# Substitutions in a minibinder against ribosomal protein eS4

The target is small ribosomal subunit protein eS4 from *Caldivirga maquilingensis*.

Target sequence: MTHLRRSTSPEWWPVERKGAPWSIKPSPGPHPANSSIPLAVLLRDVFHYAKTLREARLIIGKGYVKVDGKVRRDYKYPVGLMDVIELTPINEYYRIIPDPVNFLRPIRIDKSEAGVKVCRIEDKTMVKAGKIQLNLHDGRNIIVDQDEGRKYETLGSVVVNLEDGKLMDYYPMQPNQYVIAFNGVNVGRHGTLINWVRSFRKRDAIATVKAKDSEFRTVLNYLLVIGKESPVVKVTE

Starting binder sequence: DDEAERAEAAETLAEAKRLDREDGMTPEEAFIFRQLYKRFGGNEERILRDPETRRLLRELMEAVRRR

Predicted complex (target, then binder):
């Protein structure tokens, strides 16, 4: 497994990835284990800001790393799709985006972008008092009044304010929305959703997406809506 | 004067790189250095032209030397 290896770097790094077992399992958390990166692996094998697991654990344990605006001291903390990473004290900000080579990759973002996150609505259920619970792809649960909940549909995306956890915006899964593939053979590709072919289950429908110079087809369930006519978050390398 | 400042910064950068390679910095200090170094993708000429990065690098290395 060399997917997390960085390209050749100055002589002080990278130490070639070796000796570290892939047996570091993510802790239980917001992202499923098979689609997440443990925080220590992110620091050591992706960022190369720690030479060893012991160094990564020390840095994380001292609170130098935030995920989605909150300090995380669990070196196994699961990092996944669209998560925002802040590295202190220099205050570098990154977003975890789909990548065709490594499945997930951090890209550097400005501080102005670090306060928001695009999340897909995975489920919508009624809870007590007639309110609607939205279950987001990153494990968040957002409760809204019944009237407000009517506008939100599964596979659509919400923009979450990471400071207060409130919804800022909503983009339904529909034609002319801007989407990115986070799974399948087209992972990392993005463009304008053109249409999809009817299927018994909407998630299983085959969608056609217009990229810059081409079209591609993928399962609708592998798409994340990230804006209306253009992305509202940085998606390029 | 700017040339002299960049020359001093180049010596400081070389020292930091050596200490990082030789485990002469704590993990925290090395973590900070590596963030500064990669600000410009490891392009040392751009690092040396950036006044903020030069200042932060100097402050880091002064702290390292005081230990």
């Amino acid at each position: 497994m060399t997917h997390l290896r960085r390209s050749t770097s100055p002589e002080w790094w990278p130490v070639e990835r070796k000796g570290a077992p892939w047996s570091i399992k993510p802790s239980p958390g917001p992202h499923p284990a098979n689609s997440s990166i443990p925080l220590a692996v992110l620091l050591r094998d992706v960022f190369h800001y720690a030479k060893t697991l012991r160094e990564a654990r020390l840095i994380i344990g001292k609170g130098y790393v935030k995920v989605d605006g909150k300090v995380r001291r669990d070196y196994k903390y699961p990092v996944g799709l669209m998560d925002v990473i802040e590295l202190t004290p220099i205050n570098e900000y990154y977003r975890i985006i789909p990548d065709p080579v490594n499945f997930l990759r951090p890209i550097r973002i400005d501080k102005s972008e670090a306060g928001v996150k695009v999340c897909r609505i995975e489920d919508k259920t009624m809870v007590k008092a007639g309110k609607i619970q939205l279950n987001l792809h990153d494990g968040r649960n957002i409760i809204v009044d019944q009237d407000e909940g009517r506008k939100y549909e599964t596979l659509g995306s919400v923009v979450v304010n990471l400071e207060d956890g409130k919804l800022m915006d909503y983009y339904p899964m529909q034609p002319n929305q801007y989407v990115i593939a986070f799974n399948g053979v087209n992972v990392g590709r993005h463009g304008t959703l053109i249409n999809w072919v009817r299927s018994f289950r909407k998630r299983d429908a085959i969608a056609t997406v217009k990229a810059k110079d081409s079209e591609f087809r993928t399962v609708l369930n592998y798409l994340l809506v990230i804006g209306k006519e253009s992305p509202v978050v940085k998606v390029t390398e | 004067d700017d040339e002299a400042e960049r020359a001093e910064a180049a010596e400081t950068l070389a020292e930091a790189k050596r200490l990082d390679r030789e485990d002469g910095m704590t993990p925290e200090e090395a973590f900070i250095f590596r963030q500064l170094y990669k600000r410009f993708g490891g392009n040392e000429e751009r690092i040396l032209r950036d006044p903020e990065t030069r200042r932060l690098l100097r402050e880091l290395m002064e702290a390292v030397r005081r230990r």

All structures and effects described here are predicted, and none is measured.

## Round 1: Glu28Tyr/Ile32Trp

In the binder's second helix, Glu28 lies against target Leu58, Lys62 and Tyr64, forming a salt bridge with the lysine, while Ile32 rests on target Pro89 and Ile90. The double substitution seems to hurt predicted binding severely. No reliable pose emerges, perhaps because the salt bridge is removed or the rings are too bulky.

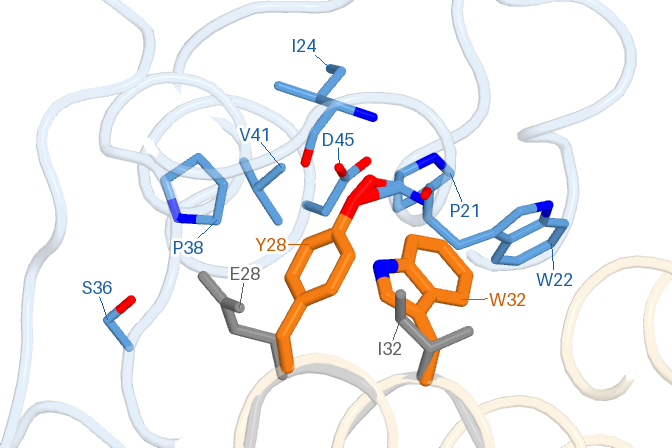
Glu28Tyr/Ile32Trp near target Pro21, Trp22 and Ile24, with the parent overlaid on the new pose (old side chains gray, new orange, target residues blue). These views use one predicted model apiece and draw its polar contacts as dashes; a bond that most other predictions lack is treated as absent in the text.

## Round 2: Arg34Ser

Binder Arg34, in helix 2, touches target Tyr49 and the like-charged Lys51, hydrogen-bonds to the Tyr49 backbone and pairs with target Glu55. The change to serine sharply decreases predicted affinity. The binder cannot be placed with confidence, probably because a short, neutral side chain supplies neither arginine's reach nor its charge.

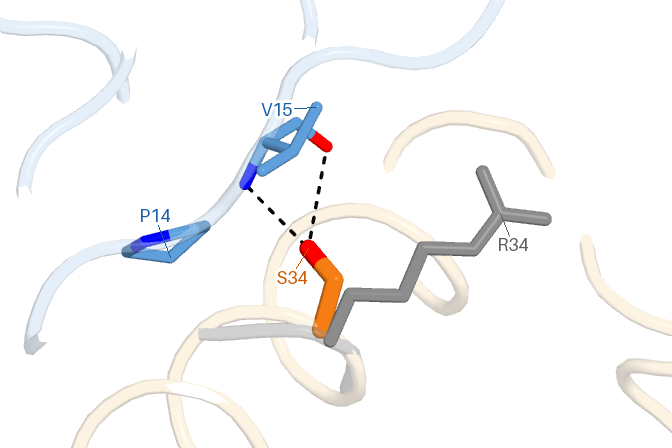
Arg34Ser near target Pro14 and Val15, with the parent overlaid on the new pose.

## Round 3: Phe31Leu/Leu36Ile

Also in helix 2, Phe31 sits among target Tyr49, Ile59, Tyr64 and Leu87, and Leu36 touches target Ile90. The expected effect on affinity is beneficial, and this variant becomes the parent sequence.

Leu31 trades target Leu87 for Pro89, while Ile36 makes no lasting contact. The pose shifts: binder Gln35 gains hydrogen bonds to target Glu92 and the Ile90 backbone, and binder Pro27 and Glu28 lose some of their earlier packing. The smaller leucine may let the helix settle differently, although neither substitution is tested alone.

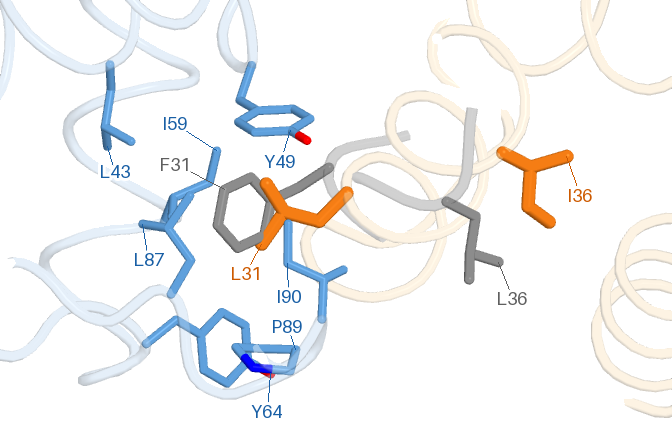
Phe31Leu/Leu36Ile with target Tyr49, Ile59, Tyr64, Leu87, Pro89 and Ile90.

## Round 4: Pro27Val/Arg46Ala

Binder Pro27, early in helix 2, only grazes target Leu58, Ile59 and Tyr64, and Arg46 in helix 3 has no stable target partner. In modelled binding, the variant is superior to the parent sequence and replaces it.

Val27 packs against all three residues. In helix 1, Lys17 now meets target Trp12, and Asp20 hydrogen-bonds to target Trp12 and Trp13. Fuller coverage of a hydrophobic patch is a plausible cause, but this round cannot separate the two substitutions.

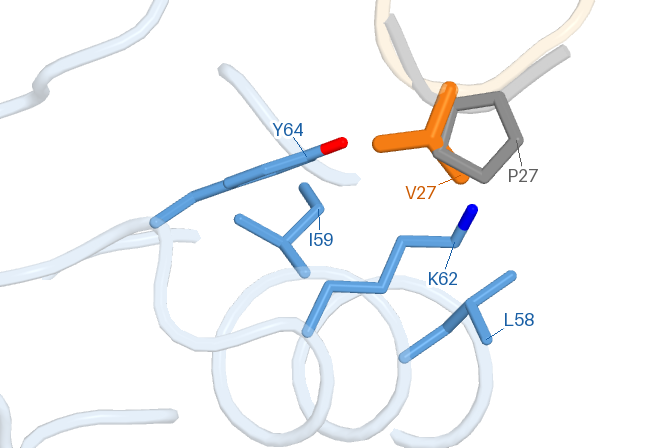
Pro27Val with target Leu58, Ile59, Lys62 and Tyr64, the parent overlaid on the new pose.

## Round 5: Arg21Ile

Binder Arg21, in helix 1, leans on target Trp12 and has a backbone hydrogen bond with target Lys51. The substitution seems not to matter for predicted binding, and the parent sequence stays. Ile21 instead touches target Glu55, Leu58 and Ile59. New backbone hydrogen bonds along helix 1 may offset the bonds lost by binder Asp20.

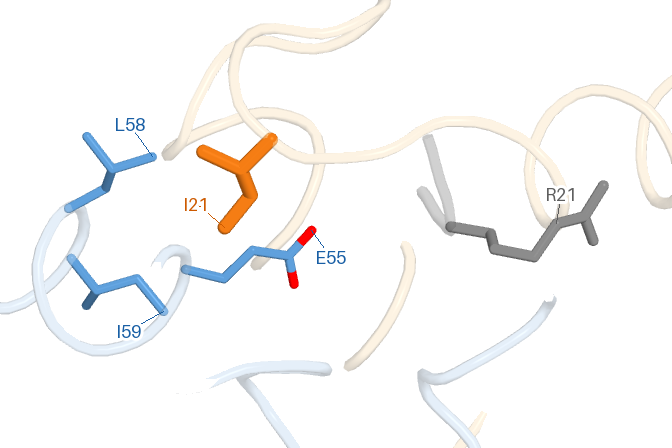
Arg21Ile with target Glu55, Leu58 and Ile59, the parent overlaid on the new pose.

## Round 6: Val27Lys

Binder Val27 covers target Leu58, Ile59 and Tyr64. Lysine here greatly decreases computed affinity. The complex has no dependable pose, likely reflecting the cost of pressing a charge against a nonpolar patch near target Lys62.

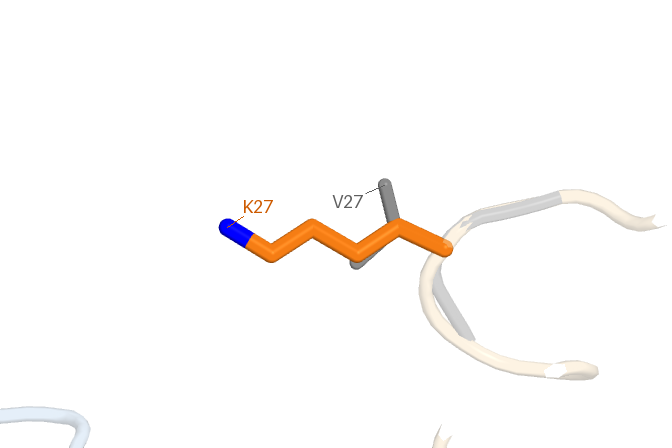
Val27Lys, with the parent overlaid on the new pose.

## Round 7: Asp20Val

Binder Asp20 hydrogen-bonds to target Trp12 and Trp13 and has a backbone bond with target Lys51. The predicted effect on affinity is strongly detrimental. The binder's placement becomes uncertain, possibly because valine's side chain cannot accept hydrogen bonds from the tryptophans.

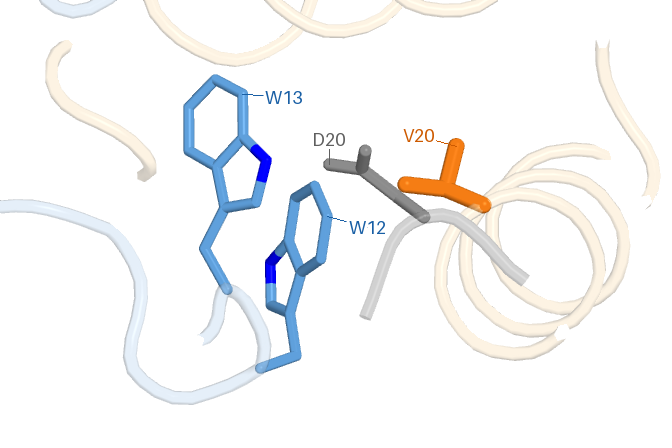
Asp20Val with target Trp12 and Trp13.

## Round 8: Gln35Tyr

Binder Gln35 contacts target Ile90 and Glu92, hydrogen-bonding to both, in the first case through the target backbone. Tyrosine makes the design far inferior to the parent sequence in expected binding.

Tyr35 keeps the bond to target Glu92 and reaches Tyr49, but loses the backbone bond. Binder Lys17 and Asp20 also lose their tryptophan contacts, suggesting that accommodating the ring displaces helix 1.

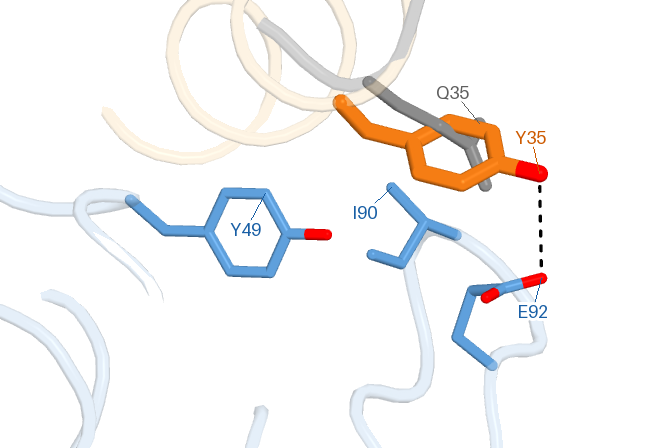
Gln35Tyr with target Tyr49, Ile90 and Glu92.

## Round 9: Arg21Val/Leu31Thr

Binder Arg21 contacts target Trp12 and Lys51, while Leu31 nestles among target Tyr49, Ile59 and Pro89. Together the substitutions seem to hurt predicted binding badly, and no trustworthy pose results. Since position 21 tolerates isoleucine, the small, polar threonine is the likelier cause, though it is not isolated.

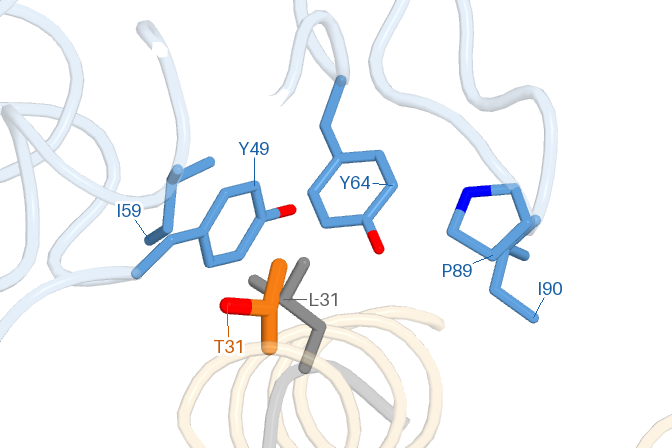
Leu31Thr with target Tyr49, Ile59, Tyr64, Pro89 and Ile90.

## Round 10: Val27Pro

Binder Val27, lying on target Leu58, Ile59 and Tyr64, reverts to proline while Ala46 remains in helix 3. The change decreases predicted affinity, supporting a contribution from valine in round 4.

Pro27 touches the same residues, so local contacts do not explain the loss. Binder Lys17 and Asp20 release the target tryptophans, however, so valine may help orient the whole binder.

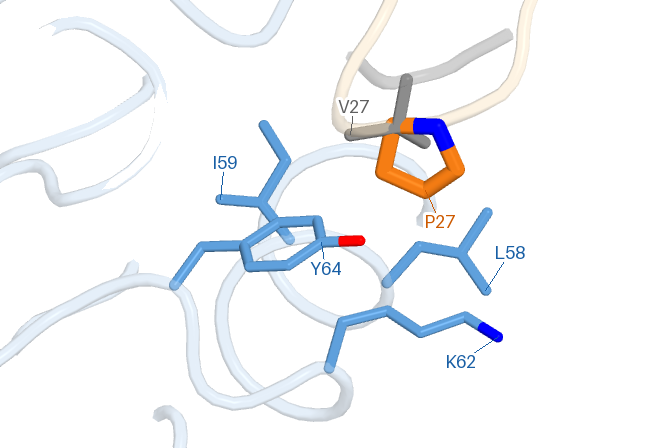
Val27Pro with target Leu58, Ile59, Lys62 and Tyr64.

## Round 11: Lys38Asp

Binder Lys38, late in helix 2, lies along target Tyr49 and hydrogen-bonds to the target Phe47 backbone. The expected effect on affinity is detrimental. Asp38 exchanges these contacts for a salt bridge with target Arg5, while binder Glu28 loses its bridge to target Lys62. A short carboxylate probably suits this aromatic surface less than lysine's hydrocarbon stem does.

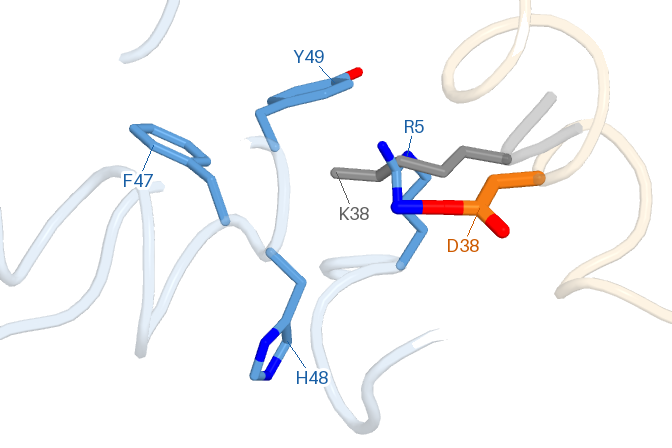
Lys38Asp with target Arg5, Phe47, His48 and Tyr49.

## Round 12: Asp20Glu/Val27Pro

Binder Asp20 bonds to target Trp12, Trp13 and Lys51, and Val27 occupies the patch around target Leu58. In modelled binding, the variant falls below the parent sequence.

Glu20 forms a salt bridge with target Lys51 but no bonds to the tryptophans, and Pro27 touches only target Leu58. Proline alone is already unfavorable and breaks those same bonds, so the glutamate's own effect is unclear.

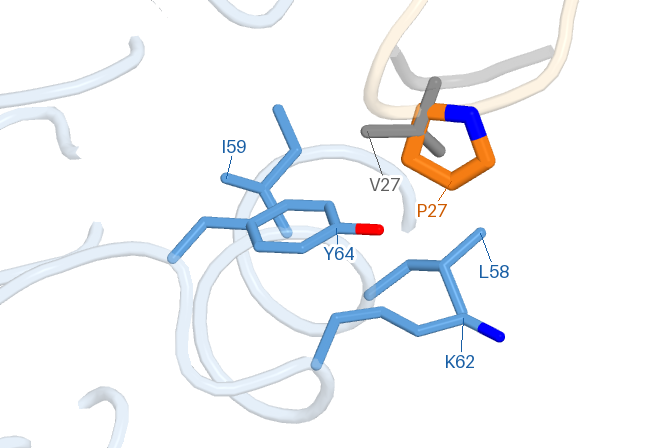
Val27Pro with target Leu58, Ile59, Lys62 and Tyr64.

## Round 13: Asp20Leu/Tyr37Ile

Both binder residues engage target Trp12, Asp20 by hydrogen bonding and Tyr37, in helix 2, by packing. The pair of substitutions seems to hurt predicted binding. Neither new residue holds a persistent contact, and binder Lys17 and Arg21 also leave the tryptophan. The loss of this cluster probably matters, though each substitution's share is unknown.

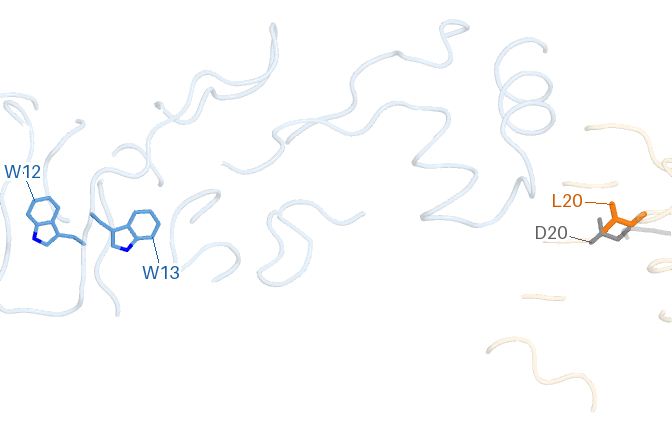
Asp20Leu with target Trp12 and Trp13.

## Round 14: Lys38Val

Binder Lys38 still contacts target Tyr49 and the Phe47 backbone. The change to valine increases predicted affinity and is carried into the parent sequence.

Val38 packs against target Phe47, Tyr49 and Tyr94, and binder Tyr37 gains hydrogen bonds to the backbone of target Thr8 and Ser9, although binder Gln35 loses its hydrogen bonds. A compact, nonpolar side chain apparently fits this aromatic cluster better than either charged residue.

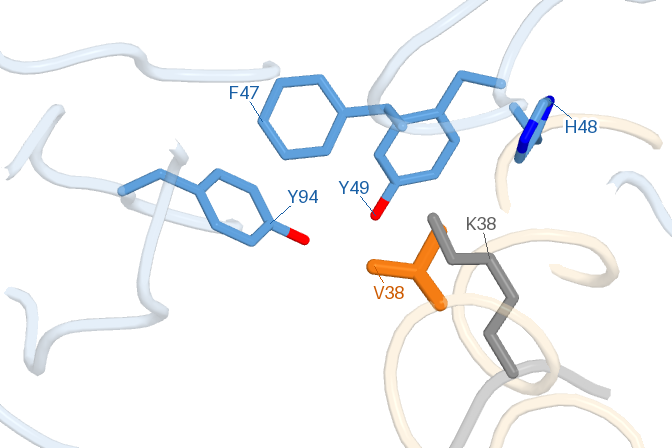
Lys38Val with target Phe47, His48, Tyr49 and Tyr94.

## Round 15: Leu31Asn

Binder Leu31 now rests on target Tyr49 and Pro89. The computed effect on affinity is strongly detrimental, and no convincing pose is found. Asparagine is close to leucine in size, so burying a polar amide without partners is the likely problem, consistent with the threonine variant.

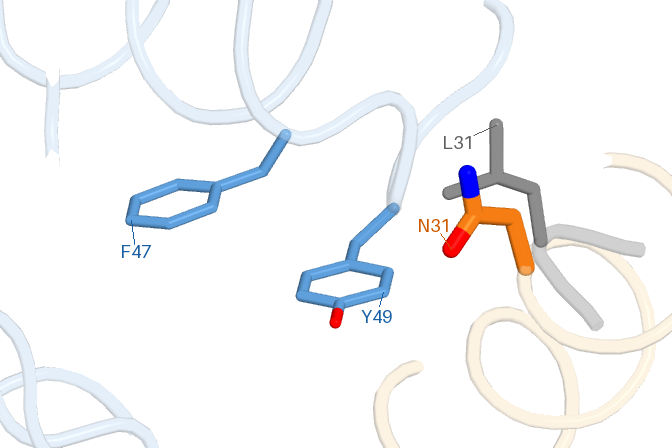
Leu31Asn near target Phe47 and Tyr49, with the parent overlaid on the new pose.

## Round 16: Gln35Tyr/Val38Leu

Binder Gln35 touches target Tyr49 and Ile90, and Val38 sits among target Phe47, Tyr49 and Tyr94. In predicted binding, the variant is far inferior to the parent sequence.

Tyr35 contacts target Ile90 and hydrogen-bonds to Glu92, while Leu38 gives up target Phe47 and Tyr94 for His48. Leucine may be too long, but Gln35Tyr alone is very damaging in round 8 and could account for the result.

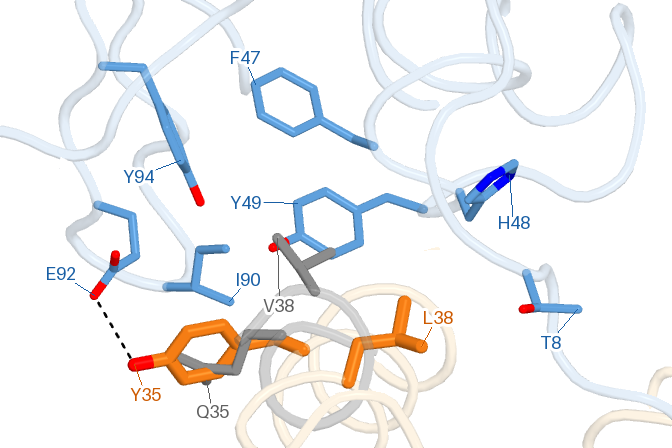
Gln35Tyr/Val38Leu with target Phe47, His48, Tyr49, Ile90, Glu92 and Tyr94.

## The resulting design

The best design comes from round 14 and carries Pro27Val/Phe31Leu/Leu36Ile/Lys38Val/Arg46Ala. It is predicted to bind far better than the starting binder, with a confidently modelled interface.

Final sequence: DDEAERAEAAETLAEAKRLDREDGMTVEEALIFRQIYVRFGGNEEAILRDPETRRLLRELMEAVRRR

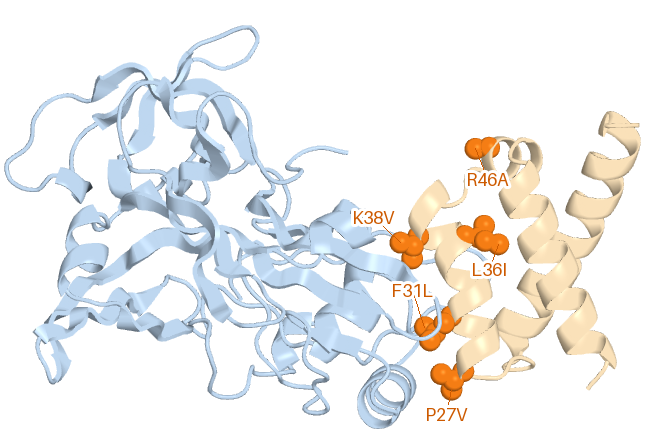
The final complex, with the target pale blue, the binder pale orange and side chains that differ from the start as orange spheres.

## What the target wants from a binder

The predictions favor modestly sized aliphatic side chains along binder helix 2: valine at 27 against target Leu58 and Tyr64, leucine at 31 against target Tyr49 and Pro89, and valine at 38 among target Phe47, Tyr49 and Tyr94.

Around these, they favor keeping binder Arg34 for target Glu55 and the Tyr49 backbone, binder Gln35 beside target Ile90, and binder Asp20 as a hydrogen-bond acceptor for target Trp12 and Trp13. Binder Tyr37 also engages that loop, though it is never tested alone, while position 21 tolerates isoleucine.

They disfavor lysine or proline at binder position 27, polar residues at 31, serine at 34, a bulky ring at 35, aspartate at 38 and nonpolar residues at 20. A new local contact is not enough: several variants that gain one while losing their hold on the target tryptophans are predicted to bind less well.